Nanobody design against an LpdD-like chaperone-like protein

This site asks one binder to satisfy two kinds of surface: helices that mix leucines with charged side chains, and a stretch of strand and loop where acidic and basic residues lie side by side. The target is an LpdD-like chaperone-like domain-containing protein from Bacillales, possibly a single domain of it, and the binder is a 120-residue nanobody. All structures and binding effects here are computed, and none is measured.

Target sequence: MSIRPIRIRLRAVPMGDDLALLISGGREHIGAVATAYREGDGVKVETHVLPGHREGELAAETARLAALSLNCTVTVAMGIHQDEATREEIDHIVGTVRRLVEKELGRRGFRDAESRS

Starting nanobody: QVQLVESGGGLVQPGGSLRLSCAASGFTISSDYMTWVRQAPGKGPEWIAVIYPGGPIPRTDSTKGRFTISRDNAKNTLYLQMTSLKPEDTALYYCAKLSVSGDYLGIDYRGPGTQVTVSS

A model of the two together, with the target as the first chain:
Amino acid sequence: MSIRPIRIRLRAVPMGDDLALLISGGREHIGAVATAYREGDGVKVETHVLPGHREGELAAETARLAALSLNCTVTVAMGIHQDEATREEIDHIVGTVRRLVEKELGRRGFRDAESRS
Amino acid sequence: QVQLVESGGGLVQPGGSLRLSCAASGFTISSDYMTWVRQAPGKGPEWIAVIYPGGPIPRTDSTKGRFTISRDNAKNTLYLQMTSLKPEDTALYYCAKLSVSGDYLGIDYRGPGTQVTVSS
């Protein structure tokens, strides 16, 4: 088998109008944290990556997309570990995270719009 | 080098539909964040929809669900499908290419825009 299965979880925790997203998989932990918010005509993202971890870019991308979608401040905490992951396995993990994030943003977007109307 | 040219605006009755186009040259639109922004008189710019290499970013507002962003990579063209138009949608609509610089994602290039007027 060229790709081993991995369970990835996304939990969304509201903080008033803002949001925390907790994304973990495999041996759960925190490898990176990213906070994004709307500023001027764009989005500012501040990222903290723990030593030896690679989740920084995906955490920042996720925070950026969520802040754009929900027009609020989003903090993402991410920790996904799979021993000796191959390039194909890493791509699969990234794709799975992106799909979970898109699903959550679609669900929350509908709910938030109803609340504000 | 980078050029964005919008078209498809015009005068439309409330409840009507329009499809805006943004022809891009000098870069590949499928590789970047792209957005539609509108500017109504006396108001600040408002981001309508965003698309990135992974596809459209889900919308946060049910009234924004009336507008759908898409692209045709073969034509290097971005679209905004607008439906159920209301007078408050009257604005100059322009597309923009975004770029990441350090910790900031913002507008890099923008087009001159196309006017949309929704009136009886």

Numbering is sequential along each chain, with no antibody scheme. Every mutation is in the binder and is judged against the template, the best design so far.

Trial 1 is Y52L + I57Q + P58T + Y104S. In CDR2, Y52 and I57 rest on target L65, and the P58 backbone hydrogen-bonds to target S69. In CDR3, Y104 lies against target E39, G42, V43 and K44. The set is predicted to weaken binding greatly. No reliable pose emerges, and although serine cannot replace the tyrosine's packing, the blame cannot be divided among the four.

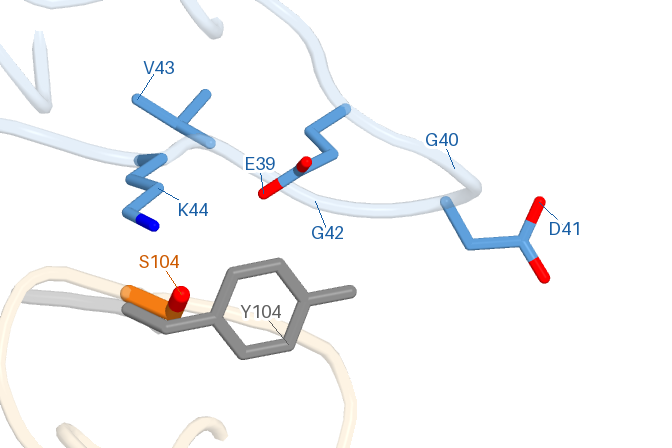
Y104S, with the old side chain in gray, the new in orange, and target residues E39 through K44 in blue. Only one of the repeated predictions is pictured each time, with dashes for its possible hydrogen bonds; the description keeps to bonds found in a majority of the models.

Trial 2 makes P58Q alone. Besides its backbone bond to target S69, the proline sits against target L105 and G106. The variant is far inferior by the score and cannot be placed with confidence. A flexible polar chain may be a poor substitute for a ring that both stiffens the loop and covers a nonpolar patch.

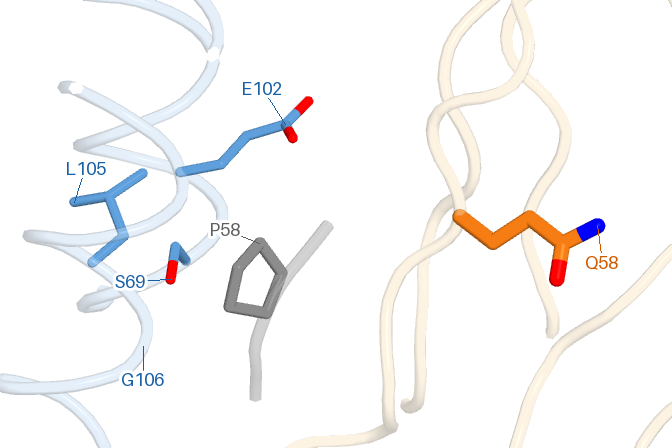
P58Q laid onto the template's pose, with target S69, E102, L105 and G106.

Trial 3 tries P58A, putting a small nonpolar residue at the same contact with target S69, L105 and G106. It underperforms badly in silico, again with an uncertain pose. Polarity alone therefore seems insufficient to explain the glutamine result, and this template may depend on proline's shape.

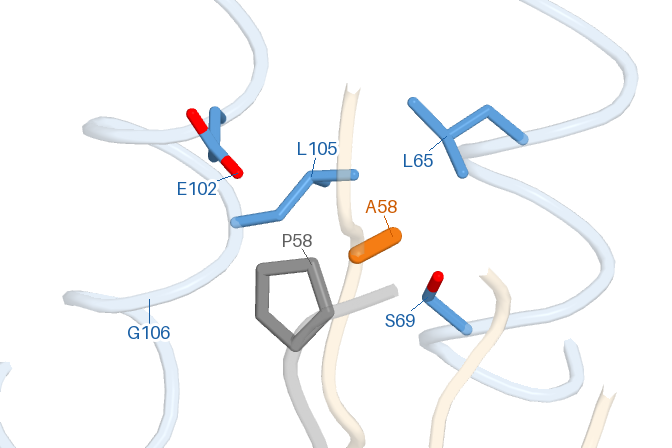
P58A with target L65, S69, E102, L105 and G106.

Trial 4, I57F, enlarges the CDR2 residue that leans on target L65 and S69. The mutation is expected to hurt. Phenylalanine only grazes target E102, and framework W47 loses target D41 and G42, although binder K64 gains target F110. The ring probably does not fit where isoleucine does.

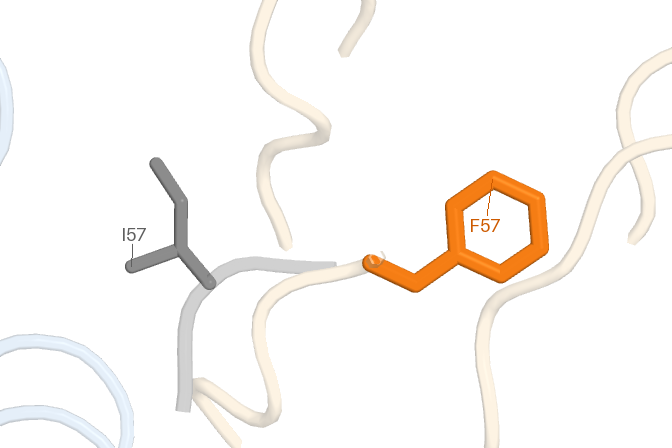
I57F, with the old binder laid onto the new pose and no target residue near enough to draw.

Trial 5 shrinks another CDR2 contact with target L65 through Y52V. Predicted binding is about unchanged. Valine still reaches that leucine, though binder Y33 no longer does, which suggests that the aromatic ring at position 52 is dispensable.

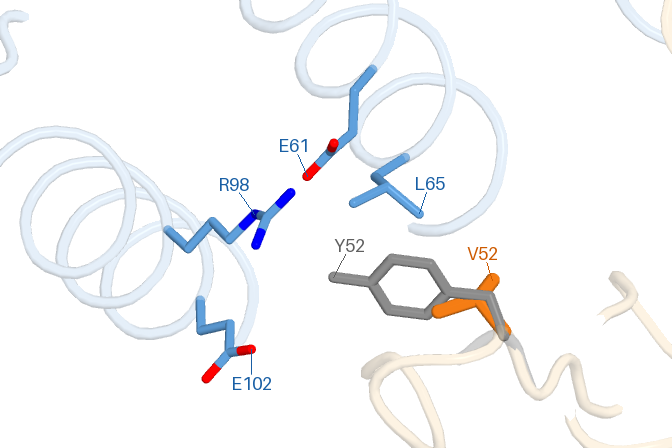
Y52V with target E61, L65, R98 and E102.

Trial 6, P58Y, replaces the proline beside target S69, L105 and G106 with an aromatic residue. It is inferior by the score, though less so than glutamine or alanine. With no trustworthy pose, contacts cannot explain the milder penalty.

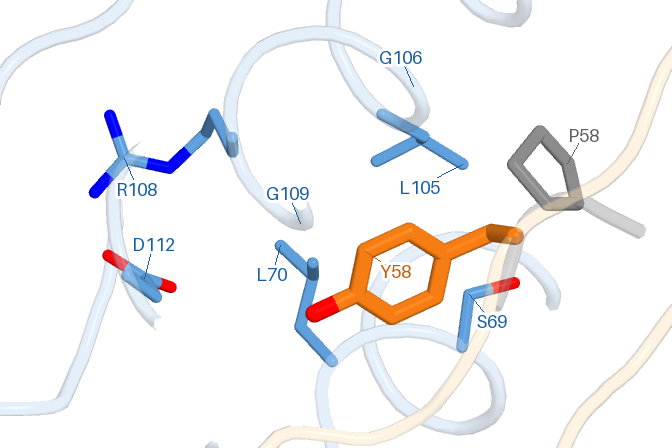
P58Y with nearby target residues, including S69, L70, L105 and G106.

Trial 7 is D103N in CDR3. The aspartate pairs its backbone with target V45 and forms a salt bridge with target K44, but it also sits near the like charge of target E46. The mutation is predicted to strengthen binding and enters the template. Asparagine keeps the backbone pairing and adds hydrogen bonds to target E46 and the V45 backbone. Replacing repulsion with a hydrogen-bond donor apparently outweighs the lost salt bridge.

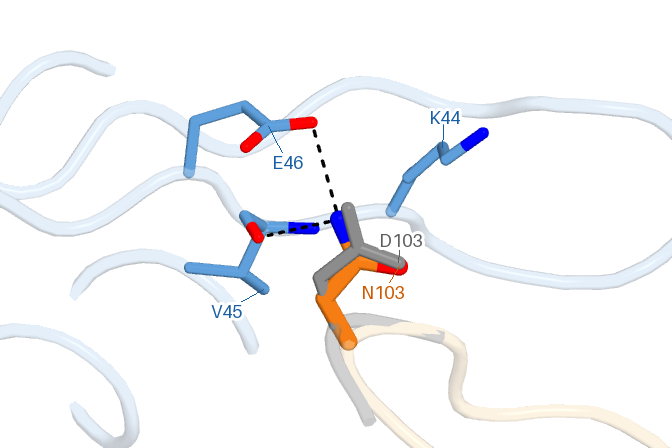
D103N with target K44, V45 and E46.

Trial 8 combines Y52L + P58A + S101T + N103D. In this template Y52 touches target E61, L65 and R98 and hydrogen-bonds to E102. P58 still bonds to target S69, S101 in CDR3 has no steady partner, and N103 engages target V45 and E46. The combination underperforms in silico. L52 gives up target R98 and E102, A58 loses the bond to target S69, T101 stays free, and D103 loses the asparagine's extra bonds. The reversion probably contributes, given trial 7, but it is not isolated here.

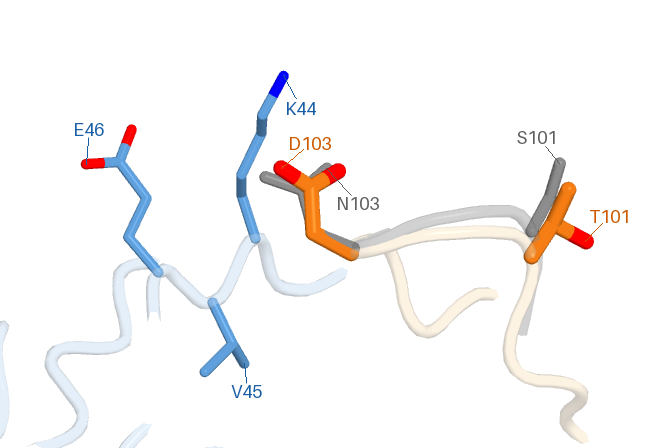
N103D and S101T with target K44, V45 and E46.

Trial 9 combines Y52A + P58A + V100T + G106S. Y52 and P58 start with the same helix contacts, while in CDR3 V100 has no steady partner and binder G106 just brushes target G42. The result is superior by the score, and all four mutations carry forward. The pose shifts, with A52 meeting target E61, A58 target L65 and T100 target R64, while S106 makes no lasting contact. Binder Y33 gains a hydrogen bond to target R64, and binder P56 settles on target L65 and R98 as binder Y33 and I57 leave that leucine. Smaller CDR2 side chains may permit this new seating, in which P58A is tolerated, but no single mutation can take the credit.

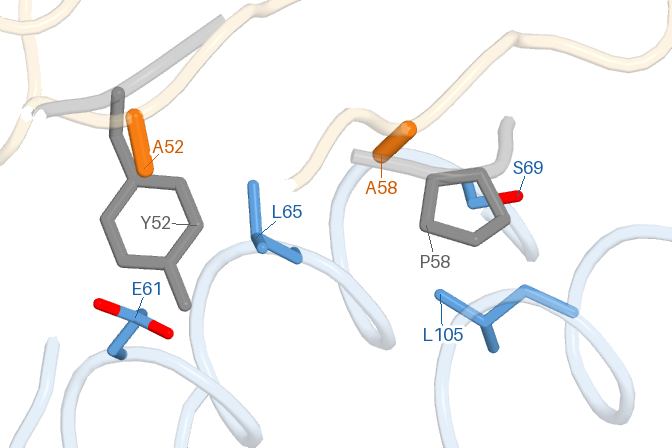
P58A and Y52A, with the old binder laid onto the new pose, beside target E61, L65, S69 and L105.

Trial 10 is A52Y + P53Y + S99T + N103D. A52 touches target E61 and N103 pairs with target V45, whereas P53 in CDR2 and S99 in CDR3 have no regular contacts. The set is expected to hurt severely and yields no dependable pose. Adjacent tyrosines may crowd the reseated CDR2, and aspartate restores a charge near target E46, but these effects cannot be separated.

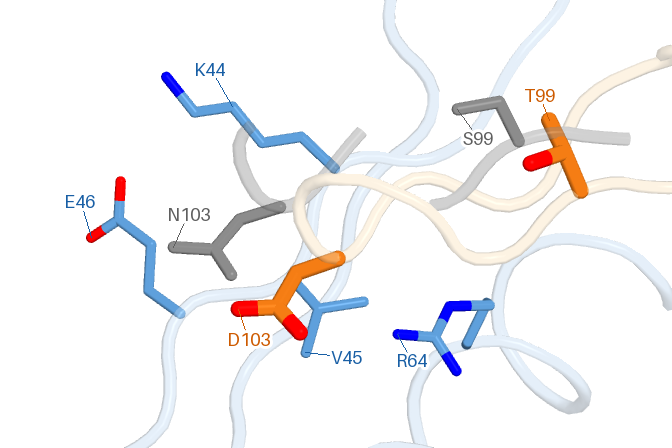
N103D and S99T with target K44, V45, E46 and R64.

Trial 11, D32Y, changes a CDR1 residue with no steady hold on the target. It outperforms the template in silico and is kept. The tyrosine makes no steady contact either, yet binder N103 recovers its hydrogen bonds to target E46 and the V45 backbone, which the template from trial 9 lacks. The effect seems indirect, perhaps through loop shape or reduced negative charge, and the contacts do not settle the cause.

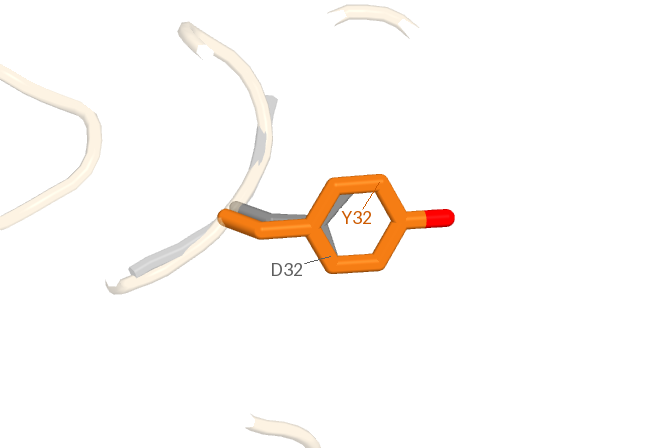
D32Y, with no target residue near enough to draw.

Trial 12 makes G54Y at a CDR2 glycine that only skims target R98. It is predicted to weaken binding sharply. The tyrosine hydrogen-bonds to target E61 and lies against E61 and R98, but the pose moves, pulling binder A52 off target E61 and binder P56 off target L65 and R98. The added bulk seems to cost more close packing than it supplies.

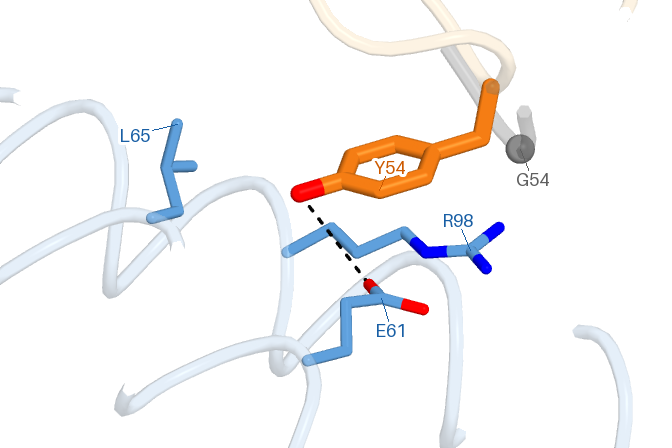
G54Y with target E61, L65 and R98.

Trial 13, I107K, alters a CDR3 residue in marginal contact with target D41. By the score it is far inferior. No convincing pose is found, so nothing supports a salt bridge to that aspartate. Isoleucine may instead help hold CDR3 in shape.

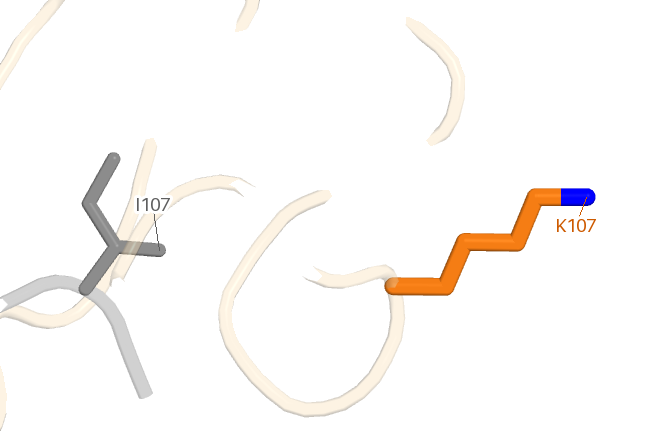
I107K laid onto the template's pose, with no target residue near enough to draw.

Trial 14 is G55L + A58I + N103D + S106E. In CDR2, G55 grazes target E102 and A58 rests on target L65. In CDR3, N103 bonds to target V45 and E46, and S106 lightly touches target D41 and G42. The variant underperforms heavily in silico, and its placement is uncertain. Extra bulk in CDR2 and new acids near target D41 and E46 are both plausible causes.

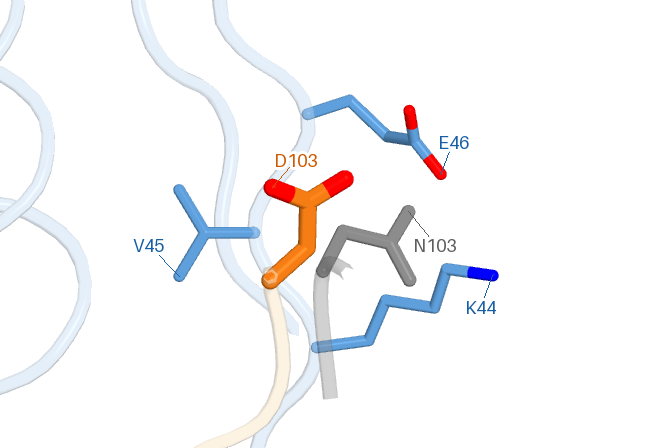
N103D with target K44, V45 and E46.

Trial 15, Y33D, replaces the CDR1 tyrosine that lies against target R64 and hydrogen-bonds to it. The mutation is expected to hurt a great deal. Aspartate forms a salt bridge with the arginine, but binder I57, N103 and Y104 lose hydrogen bonds to target E102, V45 and D41, respectively. The shorter side chain may reach its partner at the expense of the fit elsewhere.

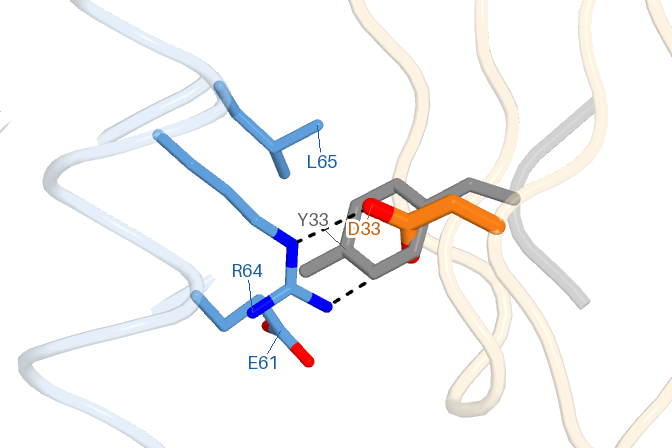
Y33D with target E61, R64 and L65.

Trial 16 lengthens the CDR2 side chain on target L65 through A58L. It is predicted to weaken binding substantially. Leucine finds no steady contact, and binder A52, P56 and I57 lose their holds on target E61, R98 and E102, respectively. This seating probably leaves little room at position 58.

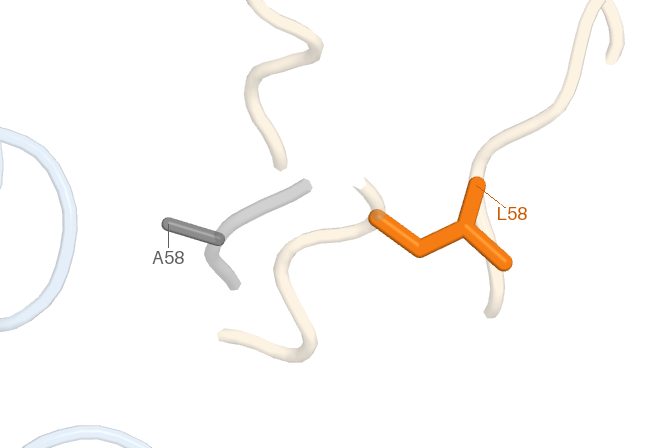
A58L, with the old binder laid onto the new pose and no target residue near enough to draw.

The best design is the template from trial 11, carrying D32Y + Y52A + P58A + V100T + D103N + G106S. It is far superior to the start by the score, and its interface is modelled with confidence.

Final nanobody: QVQLVESGGGLVQPGGSLRLSCAASGFTISSYYMTWVRQAPGKGPEWIAVIAPGGPIARTDSTKGRFTISRDNAKNTLYLQMTSLKPEDTALYYCAKLSTSGNYLSIDYRGPGTQVTVSS

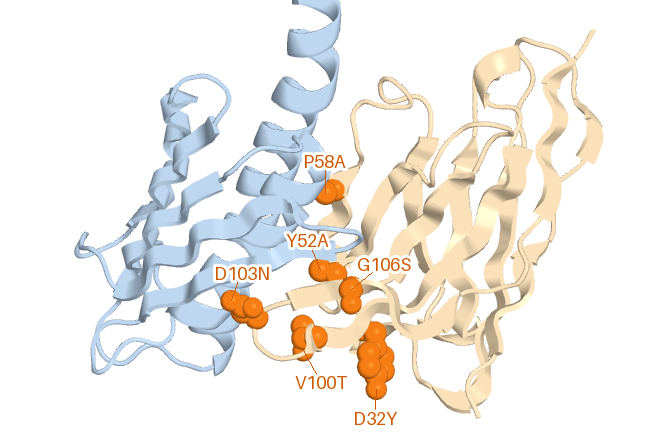
The whole final complex, with the target in pale blue, the binder in pale orange and side chains that differ from the start as orange spheres.

Along the target strand, the predictions favor a CDR3 that pairs backbone to backbone, through binder N103 with target V45 and binder L105 with target V43. Position 103 does better with a neutral amide that can bond to target E46 than with an acid. Binder Y104 covers the neighboring turn and bonds to the backbone of target E39, D41 and G42, although it is never changed alone.

On the helices, the predictions favor a compact CDR2, with alanines at 52 and 58 against target L65, glycine at 54, and P56 against target L65, R98 and E102. The backbones of binder I57 and R59 bond to target E102 and S69, while binder W47 and V50 cover target L68. The alanines are best kept with T100 and S106, since P58A alone is expected to hurt. Tyrosine is preferred to aspartate both at 33, facing target R64, and at 32, which has no steady contact. The changes to avoid are added bulk at 54, 57 or 58 and lysine at 107, along with any new salt bridge or hydrogen bond that comes at the cost of the modelled fit elsewhere.